Mutating a nanobody against a Paenibacillus cupin

The starting design is a 123-residue nanobody that rests its framework and CDR3 against the strands of a cupin domain-containing protein from Paenibacillus. All structures and changes in binding described here come from computation, not experiment.

Target sequence: MSLACLNHLQPAVSGAGLEGTLFIAQDVNLYLSRLEKGQQLDYPQQEERRTHIYVVSGHVEVTCQDGNFQLGPGDAARIHKSCHLKLQATGNEDVSELVLADLS

Starting nanobody: QVQLVESGGGLVQAGGSLRLSCAASGRTSSIKVMGWFRQAPGKERESVAAISWSGGSTHYADSVKGRFTISRDNSKNTVYLQMNSLKPEDTAVYYCAAIDVDLDDDEDLSLYWGQGTQVTVSS

Residues are numbered sequentially along each chain, not by an antibody scheme. The binder's framework Phe37 and Trp113 lie against target Val56, while its Glu46 forms a salt bridge with target Arg34. From CDR3, Ile99, Leu109 and Leu111 cover a largely hydrophobic patch including target Leu30, Tyr54 and Val99. CDR1 reaches target Gln26, and CDR2 meets target Leu22. Each mutant is built on and compared with the baseline, the best design so far.

1. What does p.Leu111Trp do in CDR3? The mutant underperforms the baseline in silico. Binder Leu111 lies against target Tyr54, and with tryptophan there the complex cannot be modelled reliably. Aromatic rings can stack well, but the indole may be too large for this space.

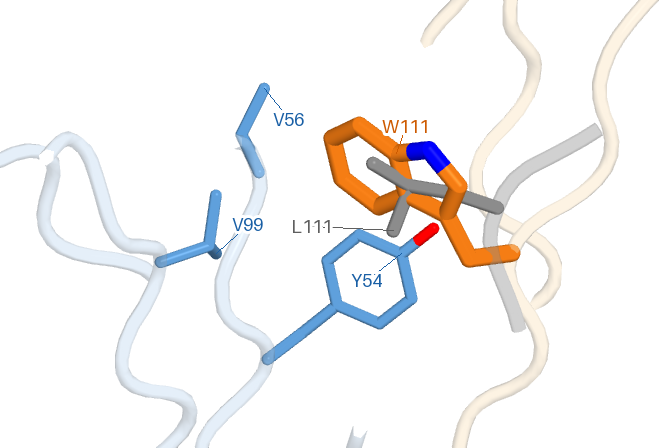
The p.Leu111Trp site with target Tyr54, Val56 and Val99, showing the old side chain in gray, the new one in orange and target residues in blue. Dashes in these pictures mark polar contacts in a single prediction; only those that persist from model to model count as bonds in the text.

2. How does p.Leu109Tyr, also in CDR3, fare? It underperforms by a wide margin in silico. Binder Leu109 nestles among target His52, Tyr54 and Val99, whereas the mutant has no dependable placement. A longer, rigid side chain with a polar tip probably fits poorly where a branched aliphatic one sits.

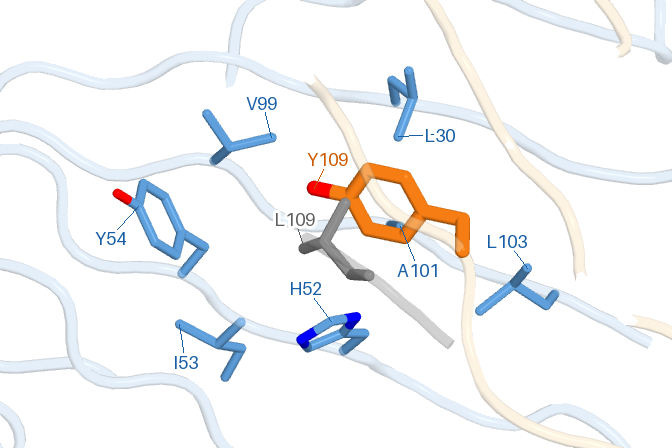
The p.Leu109Tyr site, with target residues including His52, Tyr54 and Val99.

3. What follows from pairing p.Asp108His with p.Leu109Pro in CDR3? In silico, the pair badly underperforms. Binder Asp108 only grazes target His52 and Arg78, Leu109 fills the neighboring patch, and the mutant's position is uncertain. Histidine removes a negative charge near an arginine, while proline restricts the backbone and lacks an amide hydrogen. Either could be responsible.

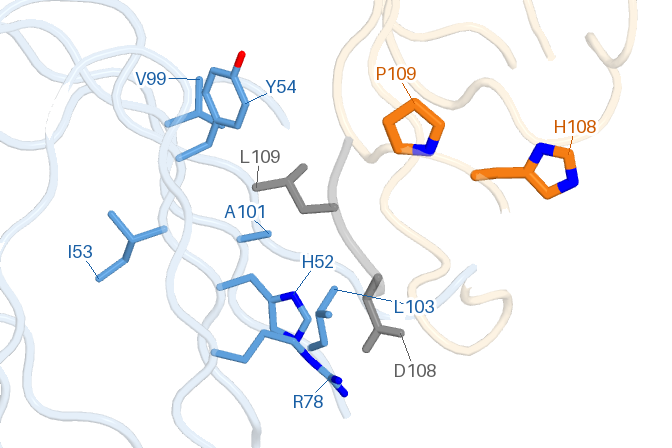
The p.Asp108His and p.Leu109Pro mutant laid onto the earlier pose, near target His52, Tyr54, Arg78 and Val99.

4. How does CDR1 respond to p.Lys32Arg? This mutant outperforms in silico and becomes the baseline. Binder Lys32 touches and hydrogen-bonds to target Gln26, while arginine lies against target Leu30 instead. Binder Val101 also gains contact with target Val28. The charge is unchanged, so better coverage of the hydrophobic surface is a plausible explanation.

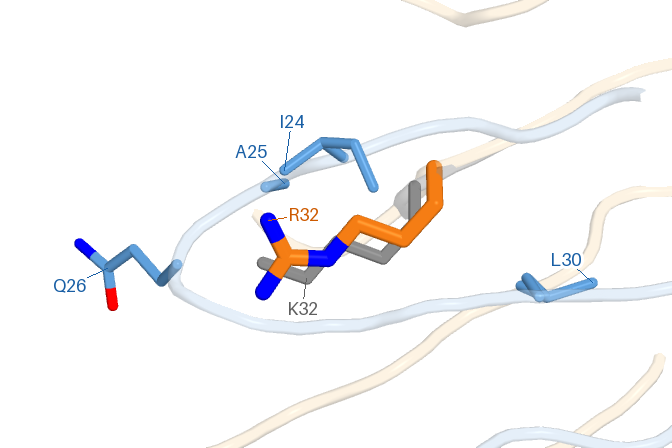
The p.Lys32Arg site with target Ile24, Ala25, Gln26 and Leu30.

5. What is the effect of p.Ile99Ala in CDR3? The mutant underperforms in silico. Binder Ile99 contacts target Leu30 and Val99, but alanine scarcely reaches Leu30, and the nanobody shifts. Binder Asp108 cedes its salt bridge with target Arg50 to binder Glu107 and leaves target His52 and Leu103 for Arg78. Isoleucine's bulk seems to help seat the loop.

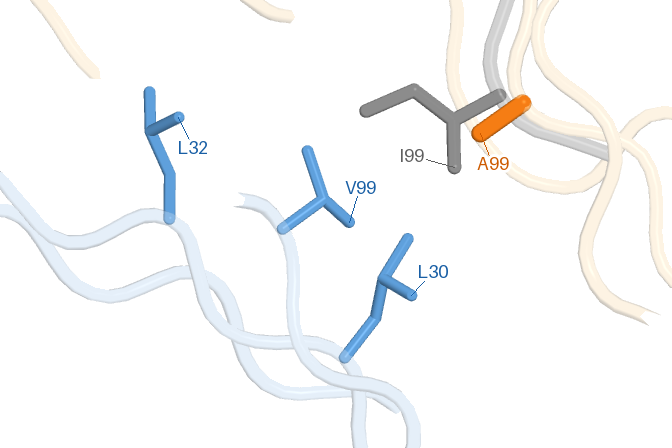
The p.Ile99Ala site with target Leu30, Leu32 and Val99.

6. What happens with p.Ser52Trp in CDR2? It underperforms heavily in silico. Binder Ser52 sits against target Phe23, and the tryptophan mutant yields no trustworthy arrangement. Despite the aromatic neighbor, there may be too little room for an indole.

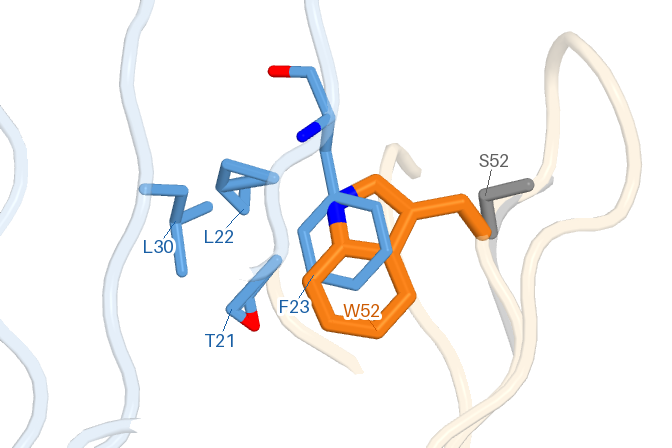
The p.Ser52Trp mutant laid onto the earlier pose, near target Thr21, Leu22, Phe23 and Leu30.

7. Where does p.Leu111Val leave CDR3? The mutant outperforms in silico, so valine is carried forward. Binder Leu111 touches target Tyr54 and Val99 in the baseline, and valine keeps only Tyr54. Contacts alone do not explain the gain, though together with the tryptophan result it suggests that a compact side chain suits this position.

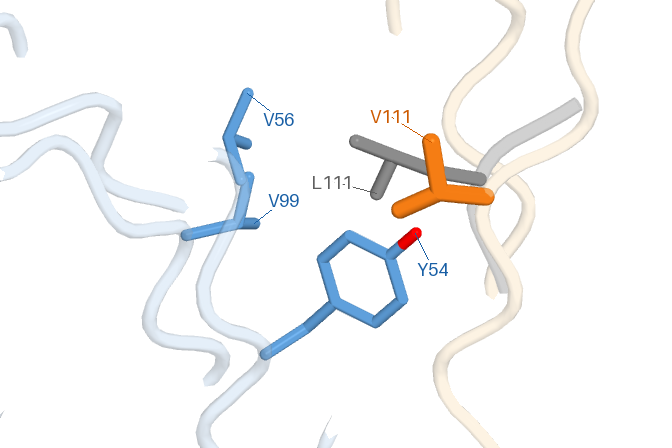
The p.Leu111Val site with target Tyr54, Val56 and Val99.

8. With binder Val111 in place, how does p.Ser52Trp do? It underperforms the updated baseline in silico. Serine's contact with target Phe23 gives way to glancing contacts with target His8 and Leu30. The large ring apparently finds no pocket to fill.

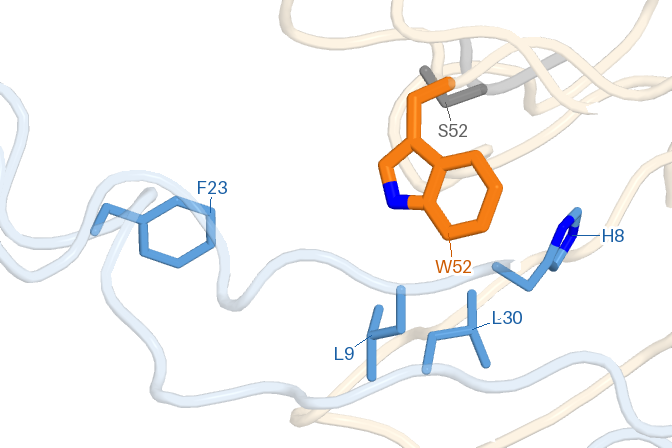
The p.Ser52Trp site with target His8, Leu9, Phe23 and Leu30.

9. What comes of p.Gly55Asp in CDR2? In silico it outperforms the baseline, which it now replaces. Neither glycine nor aspartate has a lasting contact with the target, and binder Val101 loses touch with target Leu103. The contacts leave this improvement unexplained.

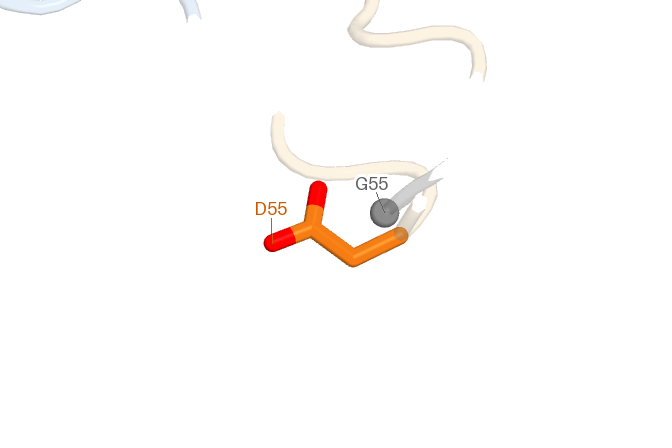
The p.Gly55Asp site, with the old binder laid onto the new pose and no target residue close enough to draw.

10. How does p.Glu107Gly play out in CDR3? The mutant outperforms in silico and is kept. Binder Glu107 leans on target Arg78, whereas glycine only brushes target Arg50, His52 and Leu103. Binder Leu109 meanwhile gains contact with target Ile53. Glycine's backbone freedom may let the loop settle more closely along that strand.

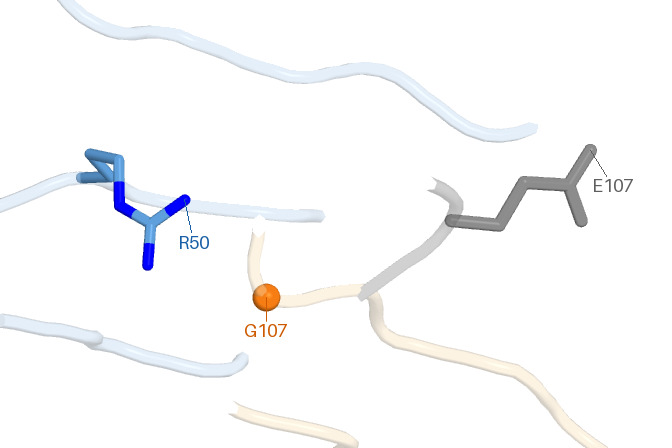
The p.Glu107Gly site near target Arg50, with the old binder laid onto the new pose.

11. What about p.Val33Ile in CDR1 together with p.Ser47's neighbor loop, CDR2, carrying p.His59Lys? The combination greatly underperforms in silico. Binder Val33 skims target Leu30, and isoleucine makes fuller contact with Leu30 and Phe23. Binder His59 has no steady partner, and lysine grazes target Leu3, Leu22 and Phe23. Elsewhere, binder Ser47 loses its hydrogen bonding to target Arg34, and binder Leu109 leaves target Ile53. Added bulk or a charge beside hydrophobic residues might disturb the fit, but the two mutations cannot be separated.

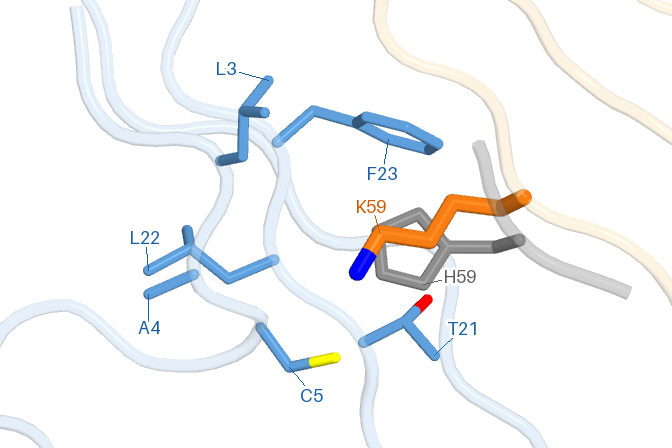
The p.His59Lys site, with target residues including Leu3, Leu22 and Phe23.

12. How does p.Ser52Trp behave now that the baseline carries Asp55 and Gly107? It underperforms severely in silico. Binder Ser52 no longer has a persistent target contact, yet tryptophan leaves the binding mode unresolved. A position without contacts does not necessarily have room to spare.

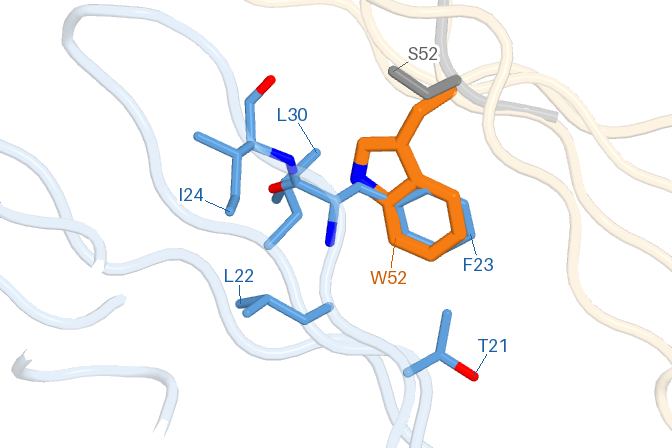
The p.Ser52Trp mutant laid onto the earlier pose, near target Leu22, Phe23, Ile24 and Leu30.

13. What results when p.Ser52Trp is joined by p.Leu103Asp in CDR3? This mutant also underperforms substantially in silico. Tryptophan reaches target Leu32 where serine had no steady partner, and binder residue 103 trades target Val28 for Gln26. Binder Gly107 and Asp108 gain hydrogen bonds to target Arg50 and His52, respectively, while binder Ser47 loses those to target Arg34. Giving up a hydrophobic contact may hurt, but tryptophan alone already does poorly, so aspartate's share is unclear.

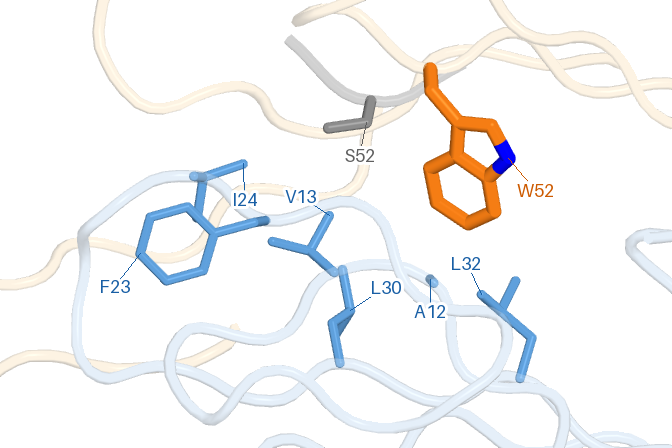
The p.Ser52Trp site in the double mutant, with target residues including Phe23, Leu30 and Leu32.

14. What does p.Val33Ala do in CDR1? The mutant roughly matches the baseline in silico and is not adopted. Valine and alanine both make only marginal contact with target Leu30, so valine's extra methyl groups probably contribute little.

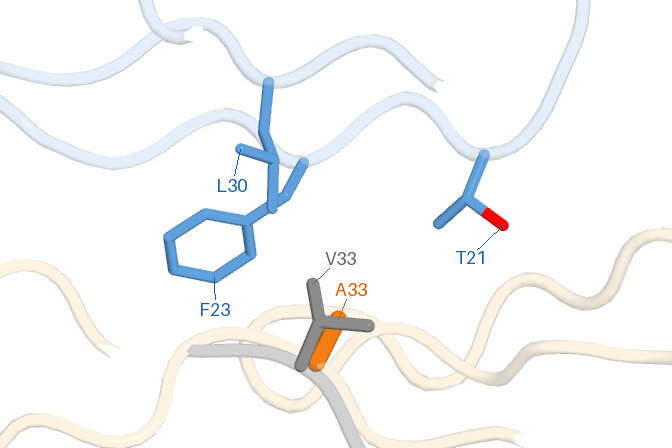
The p.Val33Ala site with target Thr21, Phe23 and Leu30.

15. How does p.Ser52Trp fare alongside p.Asp100Ser in CDR3? In silico, the mutant underperforms dramatically. Neither original binder residue holds a steady target contact, and the mutant cannot be placed with confidence. This resembles tryptophan alone and says little about position 100.

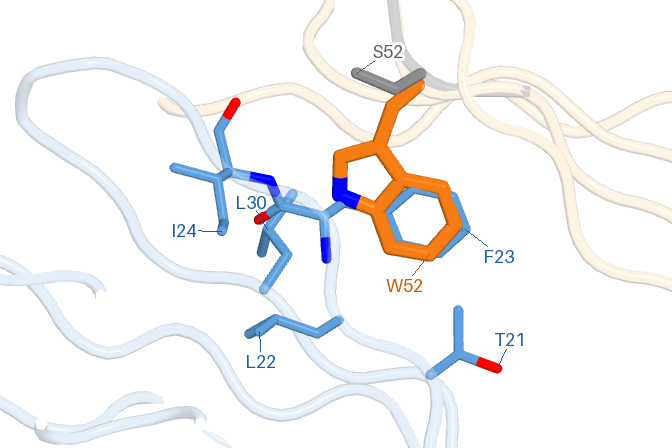
The p.Ser52Trp site in the double mutant laid onto the earlier pose, near target Leu22, Phe23 and Ile24.

16. What do p.Ala50Val and p.Ser54His do together in CDR2? The pair outperforms in silico, and both are retained. Binder Val50 lightly touches target Leu32, where alanine had no lasting contact, while binder His54 gives up serine's faint contact with target Ile24. Binder Ser47 loses its hydrogen bonding to target Arg34, which therefore seems dispensable. Valine may add a little hydrophobic contact, but neither mutation can be credited alone.

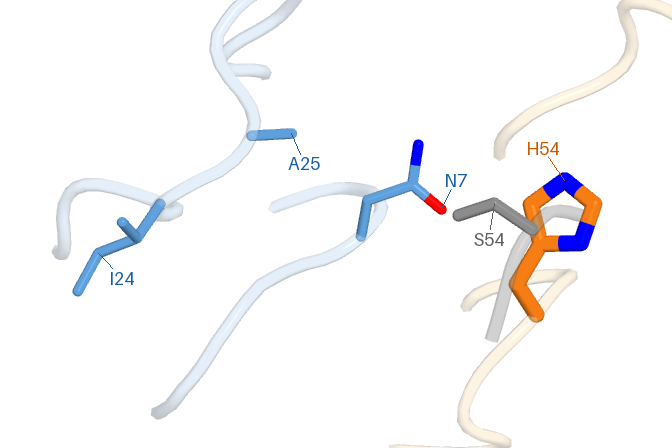
The p.Ser54His site with target Asn7, Ile24 and Ala25.

This last mutant is the best overall, carrying p.Lys32Arg, p.Ala50Val, p.Ser54His, p.Gly55Asp, p.Glu107Gly and p.Leu111Val. It far outperforms the starting design in silico, and its interface is predicted with confidence.

Final nanobody: QVQLVESGGGLVQAGGSLRLSCAASGRTSSIRVMGWFRQAPGKERESVAVISWHDGSTHYADSVKGRFTISRDNSKNTVYLQMNSLKPEDTAVYYCAAIDVDLDDDGDLSVYWGQGTQVTVSS

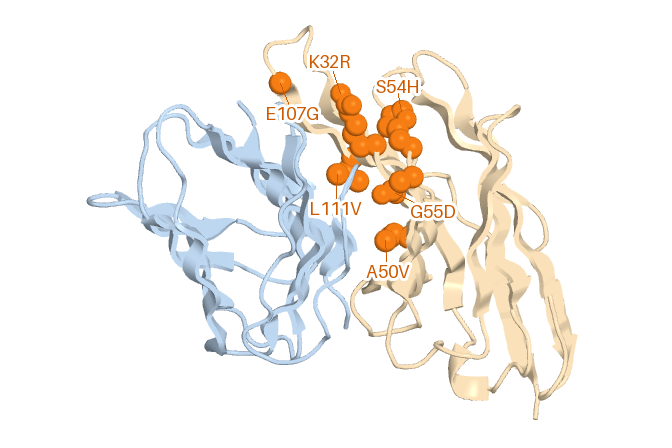
The final complex, with the target in pale blue, the binder in pale orange and side chains that differ from the start as orange spheres.

For this target, the predictions favor well-fitted aliphatic side chains across the exposed strands: binder Ile99 against target Leu30 and Val99, Leu109 against target His52, Ile53, Val99 and Ala101, and a compact Val111 against target Tyr54. They also favor binder Arg32 beside target Leu30 and glycine at binder position 107, which, like Leu109, ends up making a backbone hydrogen bond to target His52. The CDR2 mutations Val50, His54 and Asp55 are favored without a clear contact explanation.

Other contacts in the final model are not tested individually. Binder Phe37 and Trp113 cover target Val56, and binder Val101 and Leu103 cover target Val28. Binder Glu46 and Asp108 pair with target Arg34 and Arg78, and binder Ser47 hydrogen-bonds to target Glu97.

The predictions argue against tryptophan at binder positions 52 and 111, tyrosine at 109 and alanine at 99, as well as the pairs His108 with Pro109 and Ile33 with Lys59. Overall, they favor side chains sized to the available space over added bulk.